User: The target is a cupin domain-containing protein from Micromonosporaceae: MENRVDQIGTAIIFEDEHIRVWLLDLPPHGASEWHDHHNPYRYVVTRPGLVATEYEDGHRELQDDLVSDTRFQSADARHRLVNLSNSTYQNVVIEFLRVR

The starting antibody Fv is: VH: QVQLQQPGAELVRPGASVKLSCKASGYTFTDYLMNWFKQRPDQGLEWIGRIFPEGGYTHYNQKFKDKAILTVDRSSSTAYMQLSSLTSEDSAVYYCTRRDVPDDLLGGLKYWGQGTSVTVSS VL: DVVMTQTPLSLPVSLGDQASISCRSSQTFFNSVYDLRLHWYLQKPGQSPKLLIYKASNRASGVPDRFSGSGSGTDFTLKISRVEAEDLGVYFCSQRIQNTYTFGGGTKLEIK

Here is the predicted structure of the unmutated complex.
């Protein structure tokens, strides 16, 4: 339990003591795994798409993500991302690890 | 040709509701967001919100979350906006719009309906 | 909230004049992607807005080369080298920021 790393993105592309960087790549109508964010993060859109964030309580948030769109977010409730588009959606997530 | 058809005018009473329509043609309706804007003569355009017709997902400007409800009817390729509890502040022209594809316009709004003029008479 | 301020509010001209319309964003980021999301629209009398310039300086399809856009950061300018009757109307700038759209208040280009 203590060492569970949620699958925030598709793959980790970089990690050091300060940050963990994920690639999130969602095929058309694909969905991420359900995950929590235990650390603050910023994402940057690299391929555009219509994306829904789906929360466990059933509410849904739509984003119209264009290339270079970016958002900072503190820790967040358990959710997943769904690509509503007919083309691949992609972003990069920068997770800020605890300073030691 | 992409077309967005809106009725020209609506005359409504204070306190009533109105449901504005935007009939889309010339493209696959369920593939694109529909955005809605309000224009008053002494103010610029205000973004109200958007809807994705496949699934009915919405995102509202916080200013309008208690004023506007966006819906679609996929069988008729028509987007709707219901405005409630109308006052004189709601008298405006309302537009439906769609952005271009590909995304190299970075959110530029290429396709506009002709607008519906809503008049709330006292 | 980001505010787009246009000046002047009204710009009377004679046909053939050069016209210049200013748009200022309250966003303060220098060298930002928001320059690529700065657009200009023309709304002719009785019509809906039409996209004129996108990404600050690119003419939309069918827009004559007498229109040009420039600027970066917080200050943007639309110029018309020789005003024609078909250019009369209200000009709006806009930026798309944080998944939302913000429009300026408009500049009315009209005959003296």
């Amino acid at each position: 339990m203590e060492n569970r790393v949620d699958q925030i993105g598709t793959a980790i592309i970089f990690e050091d003591e300060h940050i963990r960087v994920w690639l999130l790549d969602l095929p058309p109508h694909g969905a991420s795994e359900w995950h929590d964010h235990h650390n603050p993060y910023r994402y940057v859109v690299t391929r555009p798409g219509l994306v829904a964030t789906e929360y466990e309580d059933g509410h849904r948030e739509l984003q119209d993500d264009l290339v270079s769109d970016t958002r900072f977010q503190s820790a967040d409730a358990r959710h997943r991302l769904v690509n509503l588009s007919n083309s691949t959606y992609q972003n990069v997530v920068i997770e800020f690890l605890r300073v030691r | 040709q992409v077309q967005l058809q809106q009725p020209g005018a609506e005359l409504v009473r204070p306190g009533a509701s109105v449901k504005l329509s935007c009939k889309a043609s010339g493209y696959t309706f369920t593939d694109y967001l529909m955005n809605w804007f309000k224009q008053r003569p002494d103010q610029g355009l205000e973004w109200i919100g958007r809807i994705f017709p496949e699934g009915g997902y919405t995102h509202y400007n916080q200013k309008f979350k208690d004023k506007a409800i966006l819906t679609v009817d996929r069988s008729s390729s028509t987007a709707y906006m219901q405005l409630s509890s109308l006052t004189s502040e709601d008298s405006a022209v309302y537009y439906c719009t769609r952005r271009d594809v590909p995304d190299d316009l970075l959110g530029g709004l290429k396709y506009w309906g002709q607008g519906t003029s809503v008049t709330v008479s006292s | 909230d980001v505010v787009m301020t246009q000046t002047p509010l009204s710009l009377p001209v004679s046909l053939g004049d050069q016209a210049s319309i200013s748009c200022r964003s309250s966003q303060t980021f220098f060298n930002s992607v928001y320059d690529l999301r700065l657009h200009w629209y023309l709304q002719k009398p009785g019509q809906s807005p039409k996209l004129l310039i996108y990404k600050a300086s690119n003419r939309a399809s069918g827009v004559p080369d007498r229109f040009s856009g420039s600027g970066s950061g917080t200050d943007f300018t639309l110029k018309i080298s020789r005003v024609e009757a078909e250019d009369l109307g209200v000009y709006f700038c806009s930026q798309r920021i944080q998944n939302t759209y913000t429009f300026g208040g408009g500049t009315k280009l009209e005959i003296k």

Where is the site?

Reply: It centres on target Arg60 to Thr70, mostly strand with a loop at Leu66 and Val67, alongside Leu50, Ala52 and Leu84. Numbering runs sequentially along each chain, with no antibody scheme. All structures and binding outcomes here are computed, and none has been measured.

User: The first candidate has heavy-chain Gly55 to Lys and light-chain Arg96 to Leu. How does it fare?

Reply: Predicted binding is weaker than at the start. Leucine still rests against target Leu66 but gives up arginine's salt bridges to Asp64 and Asp69. Lysine meets target Leu84 and loses glycine's backbone hydrogen bond to Arg60. Either loss could matter.

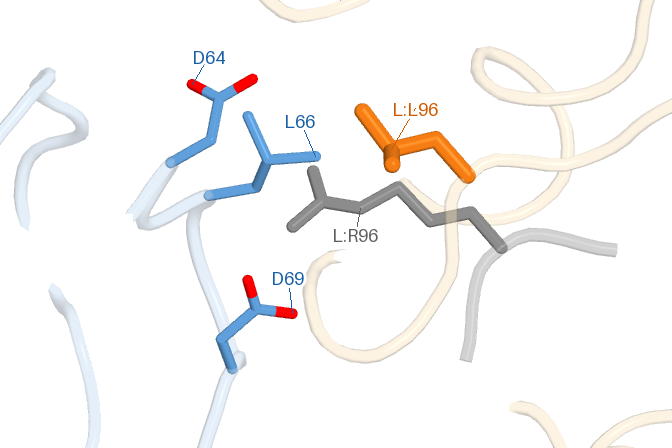
Light-chain Arg96 to Leu near target Asp64, Leu66 and Asp69, with the old side chain gray, the new orange and the target blue. Here and below, any dashes link polar atoms that lie close in one sampled model; some don't hold up in repeat predictions, and the text doesn't count them.

User: What about heavy-chain Asp31 to Glu?

Reply: Predicted binding is essentially unchanged, so the start remains the running best. Both acids only graze target Asn86.

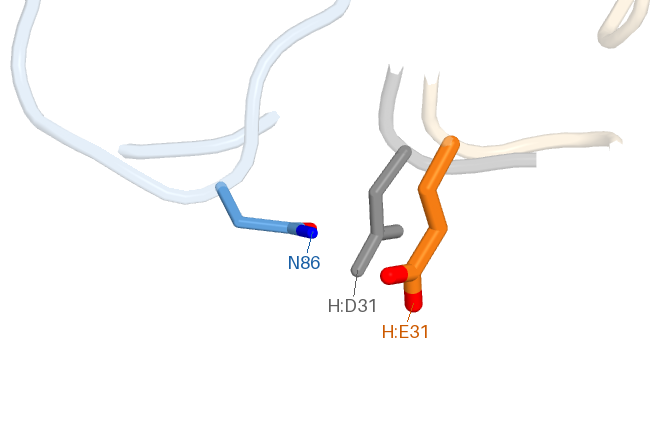
Heavy-chain Asp31 to Glu near target Asn86.

User: Heavy-chain Phe52 to Tyr, with light-chain Arg96 to Leu?

Reply: This scores below the running best. Tyrosine keeps target Leu50 and Leu84 and adds Leu62, but leucine again cannot pair with the target's aspartates, the likelier cost.

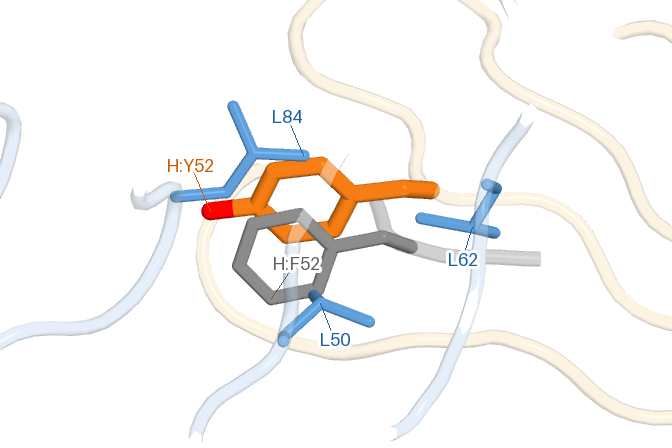
Heavy-chain Phe52 to Tyr among target Leu50, Leu62 and Leu84.

User: Light-chain Phe29 to Leu and Gln98 to Asn?

Reply: The modelled interface improves, making this the running best. Position 29 has no lasting target contact either way, and asparagine only brushes target Thr70. The benefit may be indirect: heavy-chain His59 gains a hydrogen bond to target Leu62's backbone, and light-chain Arg37 now lies against target Ser68.

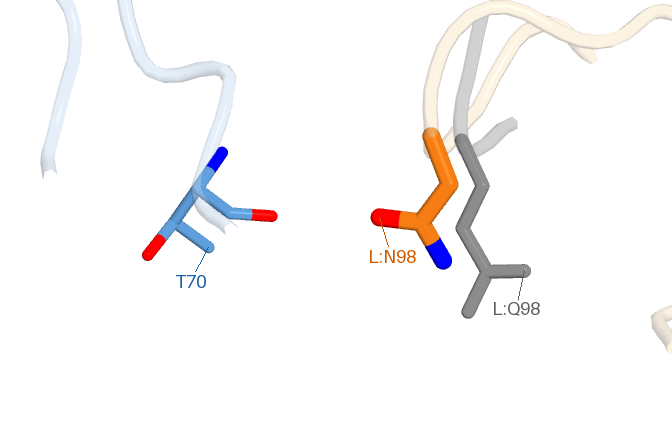
Light-chain Gln98 to Asn near target Thr70.

User: Heavy-chain Thr58 to Gly?

Reply: It is predicted to bind more weakly. Threonine's backbone hydrogen bond with target Leu62's backbone disappears, as does heavy-chain Gly55's bond to target Arg60. Glycine's flexibility may loosen this stretch.

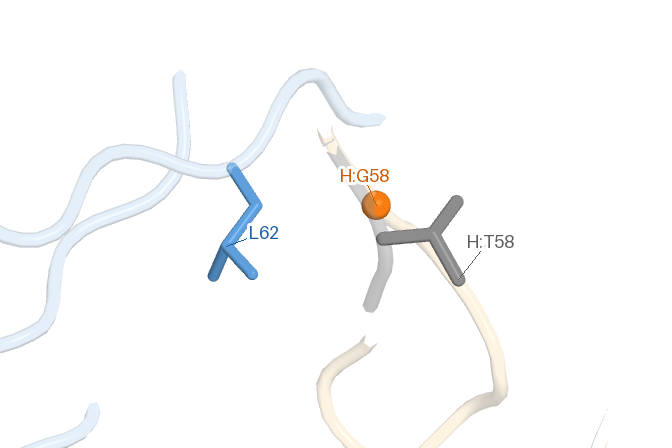
Heavy-chain Thr58 to Gly beside target Leu62.

User: Heavy-chain Ile51 to Leu?

Reply: It scores level with the running best and is not kept. Isoleucine makes no stable contact, leucine scarcely reaches target Leu62, and gains elsewhere come with losses.

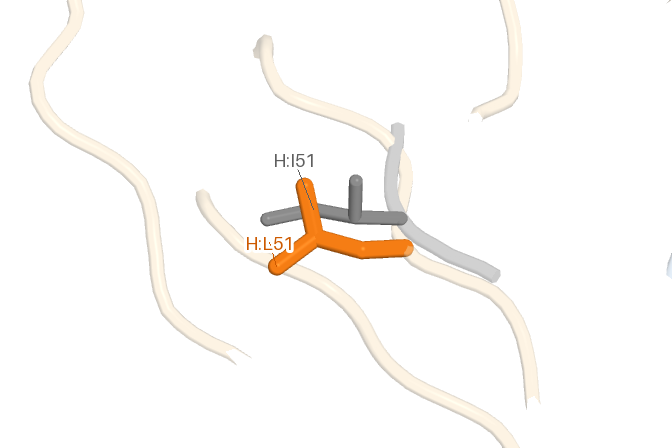
Heavy-chain Ile51 to Leu, with no target residue close enough to draw.

User: Heavy-chain Asp31 to Ile plus light-chain Arg37 to Thr?

Reply: The modelled interface deteriorates. Arginine forms a salt bridge with target Asp69 and a hydrogen bond to Val67's backbone, whereas short, neutral threonine merely skims Leu66. That probably matters more than isoleucine losing a faint contact with target Asn86.

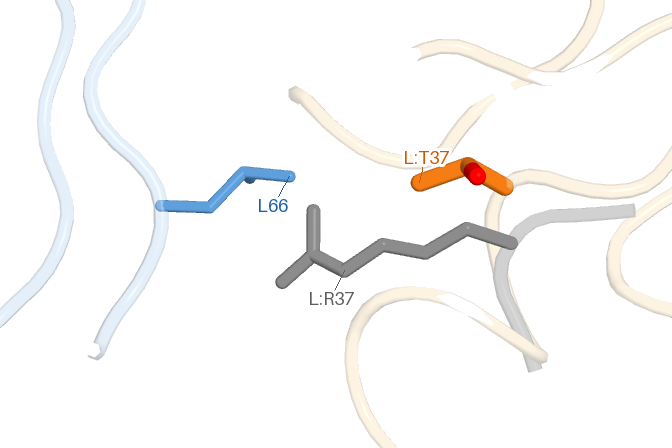
Light-chain Arg37 to Thr near target Leu66, with the old binder laid onto the new pose.

User: Heavy-chain Gly56 to Asp and light-chain Arg96 to Lys?

Reply: Predicted binding is stronger, and both mutations join the running best. Lysine retains the positive charge and the hydrogen bond to target Asp64's backbone, while trading a salt bridge with Asp69 for one with Asp64. Light-chain Asn98 gains hydrogen bonds to target Asp69 and Thr70. Position 56 stays at the fringe of target Arg60, though neither mutation can be credited alone.

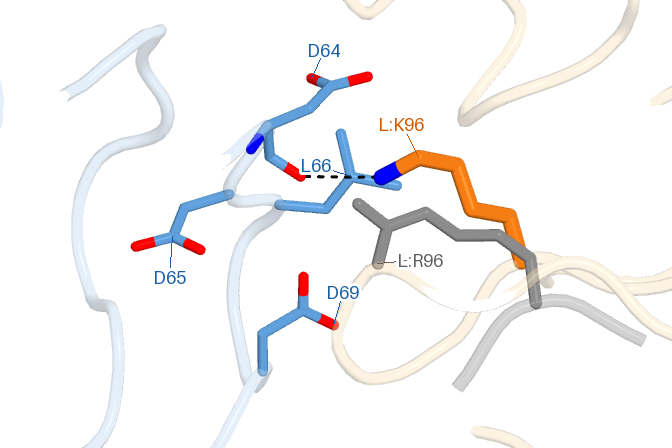
Light-chain Arg96 to Lys near target Asp64, Asp65, Leu66 and Asp69.

User: Heavy-chain Leu33 to Phe with light-chain Asn99 to Phe?

Reply: This scores far below the running best, and no reliable pose emerges. In the running best, leucine fits against target Leu50 and Asp64, while asparagine hydrogen-bonds to Asp65 and Asp64's backbone. Phenyl rings cannot make those bonds and may crowd the site.

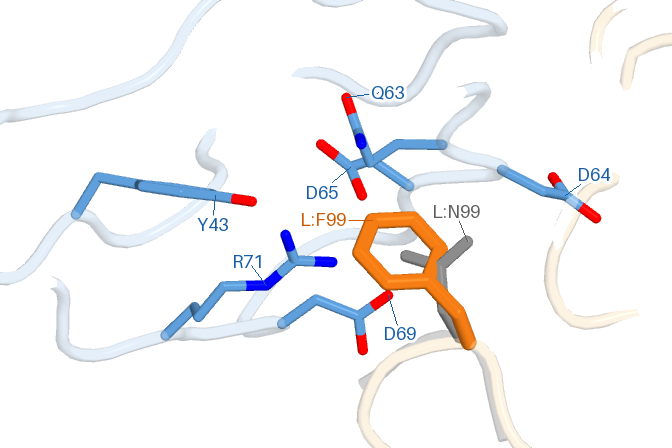
Light-chain Asn99 to Phe, laid onto the earlier pose near target Gln63, Asp64 and Asp65.

User: Heavy-chain Tyr57 to Val and light-chain Asn99 to Lys?

Reply: Predicted binding is much weaker. Valine loses tyrosine's reach to target Ala52 and Leu84 and its hydrogen bond to Arg60. Lysine forms a salt bridge with target Asp65, but drops the bond to Asp64's backbone and sits near Arg71, another positive charge.

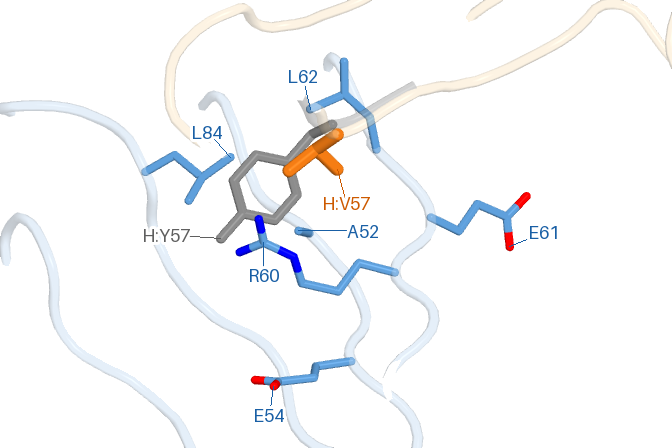
Heavy-chain Tyr57 to Val near target Ala52, Arg60, Leu62 and Leu84.

User: Heavy-chain Thr58 to Asn and His59 to Glu?

Reply: The modelled interface deteriorates sharply. Asparagine preserves the backbone pairing with target Leu62. Glutamate gains a salt bridge to target Arg71 but loses histidine's contact with Glu61 and hydrogen bond to Leu62's backbone. Another acid may sit poorly against this largely acidic stretch.

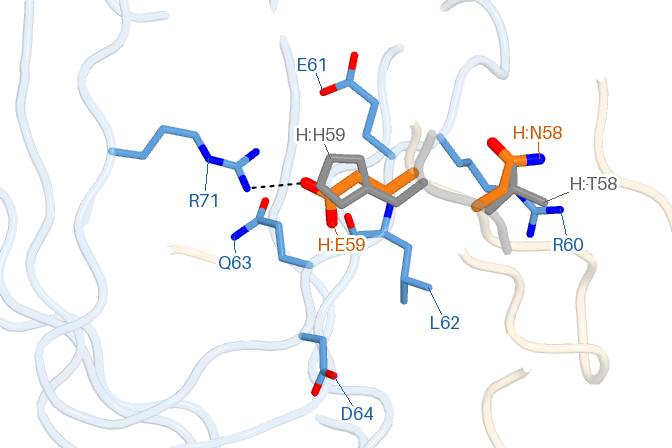
Heavy-chain Thr58 to Asn and His59 to Glu near target Glu61, Leu62 and Arg71.

User: Heavy-chain Gly55 to Ser with light-chain Arg37 to Pro?

Reply: It is predicted to bind far more weakly, and its pose is uncertain. Proline cannot reproduce arginine's bonds to target Val67 and Asp69, and serine may disturb the backbone through which glycine bonds to target Arg60.

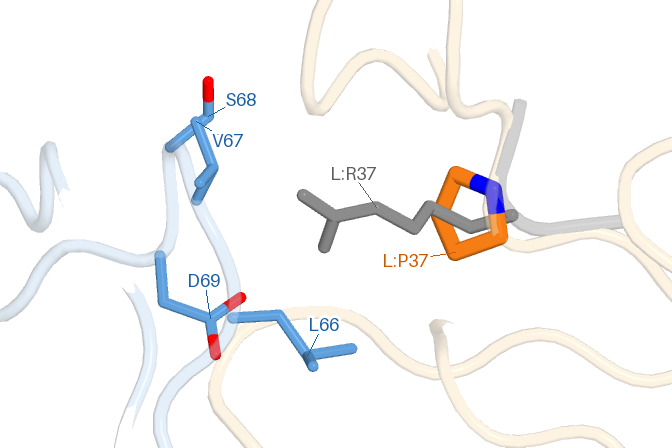
Light-chain Arg37 to Pro, laid onto the earlier pose near target Leu66, Val67 and Asp69.

User: And light-chain Asn98 back to Gln?

Reply: Predicted binding is weaker, so asparagine is favored here. Both residues make the same hydrogen bonds to target Asp69 and Thr70, which leaves the difference unexplained locally. Elsewhere, heavy-chain His59 and Arg99 lose packing against target Glu61 and Asp64, respectively.

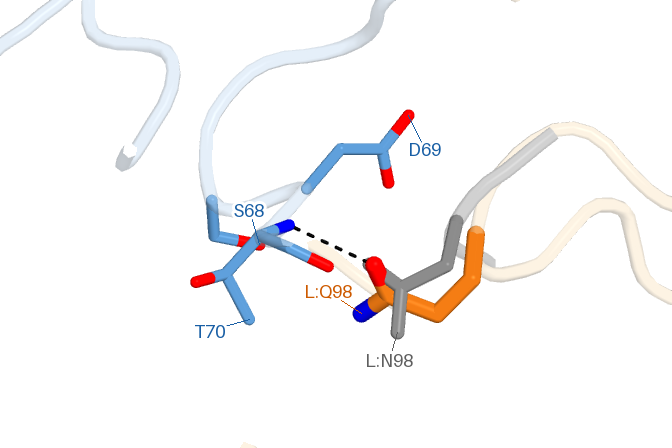
Light-chain Asn98 to Gln near target Ser68, Asp69 and Thr70.

User: Heavy-chain Phe52 to Ile and light-chain Ile97 to Val?

Reply: The pair scores well below the running best. Position 52 trades target Leu50 and Leu84 for Leu62, and heavy-chain Tyr57 loses its hydrogen bond to target Arg60. Position 97 hardly touches target Asp69 in either form, so the missing ring is the likelier cause.

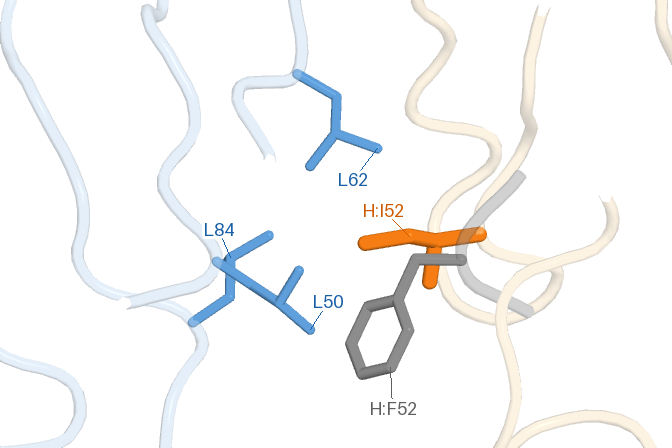
Heavy-chain Phe52 to Ile among target Leu50, Leu62 and Leu84.

User: Heavy-chain Gly55 to Asp and Tyr57 to Lys?

Reply: Predicted binding is far weaker, with no trustworthy pose. Lysine would put a charge where tyrosine covers target Ala52, Leu62 and Leu84, close to positive Arg60. Aspartate may also disrupt glycine's backbone bond to that arginine.

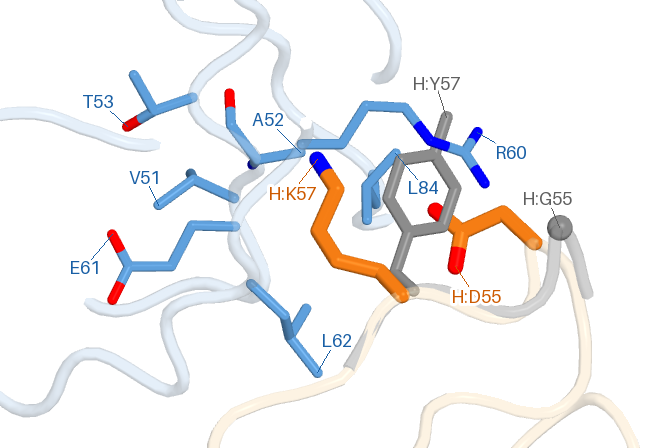
Heavy-chain Gly55 to Asp and Tyr57 to Lys, laid onto the earlier pose near target Ala52, Arg60, Leu62 and Leu84.

User: Heavy-chain Pro102 to Asp?

Reply: It is predicted to bind more tightly and becomes the running best. Proline has no persistent contact and aspartate only grazes target Ser87, but neighbouring heavy-chain Val101 now settles against target Leu50. Removing proline's rigid ring may let the loop adjust.

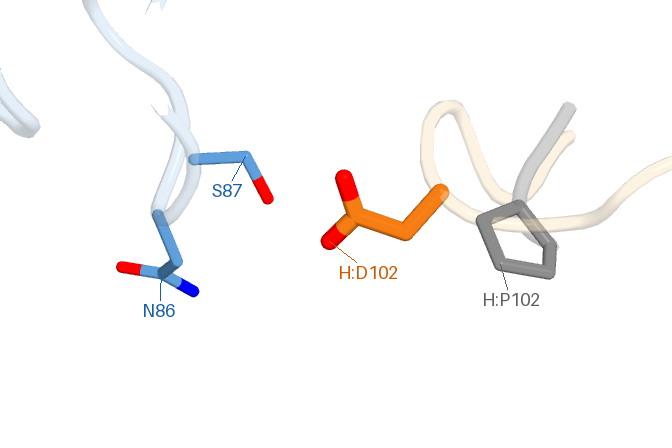
Heavy-chain Pro102 to Asp near target Asn86 and Ser87.

User: Heavy-chain Arg99 to Thr with light-chain Asn98 to Gln?

Reply: The modelled interface deteriorates greatly. Threonine loses arginine's salt bridge to target Asp64, and glutamine here loses the bonds to target Asp69 and Thr70. Glutamine alone costs less in the earlier candidate, suggesting that the salt bridge matters too.

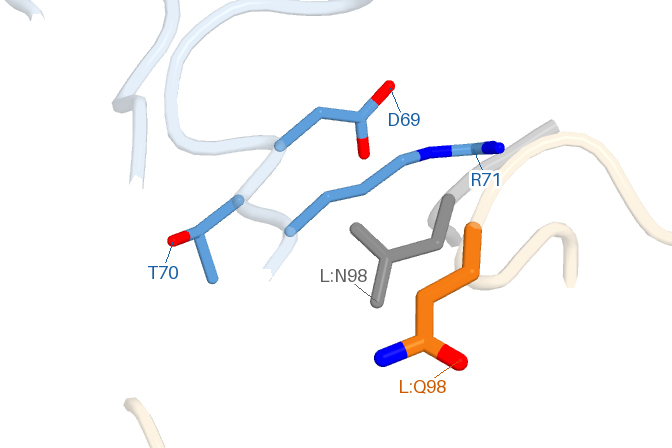
Light-chain Asn98 to Gln near target Asp69, Thr70 and Arg71.

User: Which design is best overall?

Reply: The one carrying heavy-chain Gly56 to Asp and Pro102 to Asp, plus light-chain Phe29 to Leu, Arg96 to Lys and Gln98 to Asn. Its predicted binding is far stronger than the start's, with a confidently modelled interface: VH: QVQLQQPGAELVRPGASVKLSCKASGYTFTDYLMNWFKQRPDQGLEWIGRIFPEGDYTHYNQKFKDKAILTVDRSSSTAYMQLSSLTSEDSAVYYCTRRDVDDDLLGGLKYWGQGTSVTVSS VL: DVVMTQTPLSLPVSLGDQASISCRSSQTLFNSVYDLRLHWYLQKPGQSPKLLIYKASNRASGVPDRFSGSGSGTDFTLKISRVEAEDLGVYFCSQKINNTYTFGGGTKLEIK

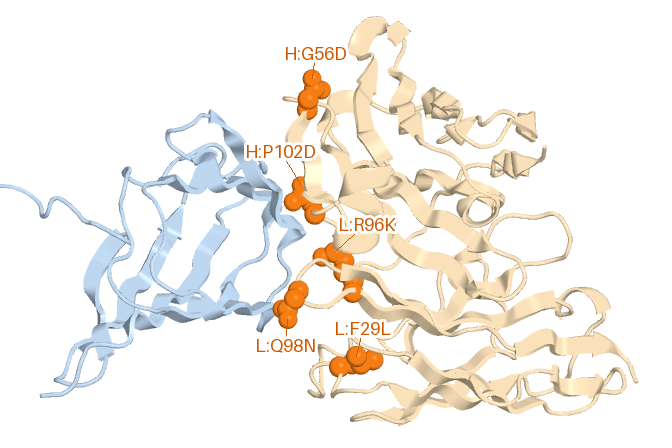
The final complex, with the target pale blue, the binder pale orange and changed side chains as orange spheres.

User: What does this target want from a binder?

Reply: The predictions favor positive side chains facing its aspartates: heavy-chain Arg99 and light-chain Lys96 at target Asp64, and light-chain Arg37 at target Asp69. Around target Leu50, Ala52, Leu62 and Leu84, they favor aromatic heavy-chain Phe52 and Tyr57, supported by the smaller hydrophobic Leu33 and Val101.

The target's exposed backbone suits hydrogen-bonding partners: heavy-chain Thr58 and His59 at target Leu62, and light-chain Asn99 and Asn98 at target Asp64 and Thr70. Aspartate is preferred over proline at heavy-chain 102.

Candidates score lower when they neutralize those positive charges, remove the aromatic rings, replace heavy-chain Gly55 or light-chain Asn99, or put glycine at heavy-chain 58. Most of that evidence comes from paired mutations, so individual blame is uncertain. A new salt bridge does not guarantee a predicted gain when existing packing and hydrogen bonds are lost.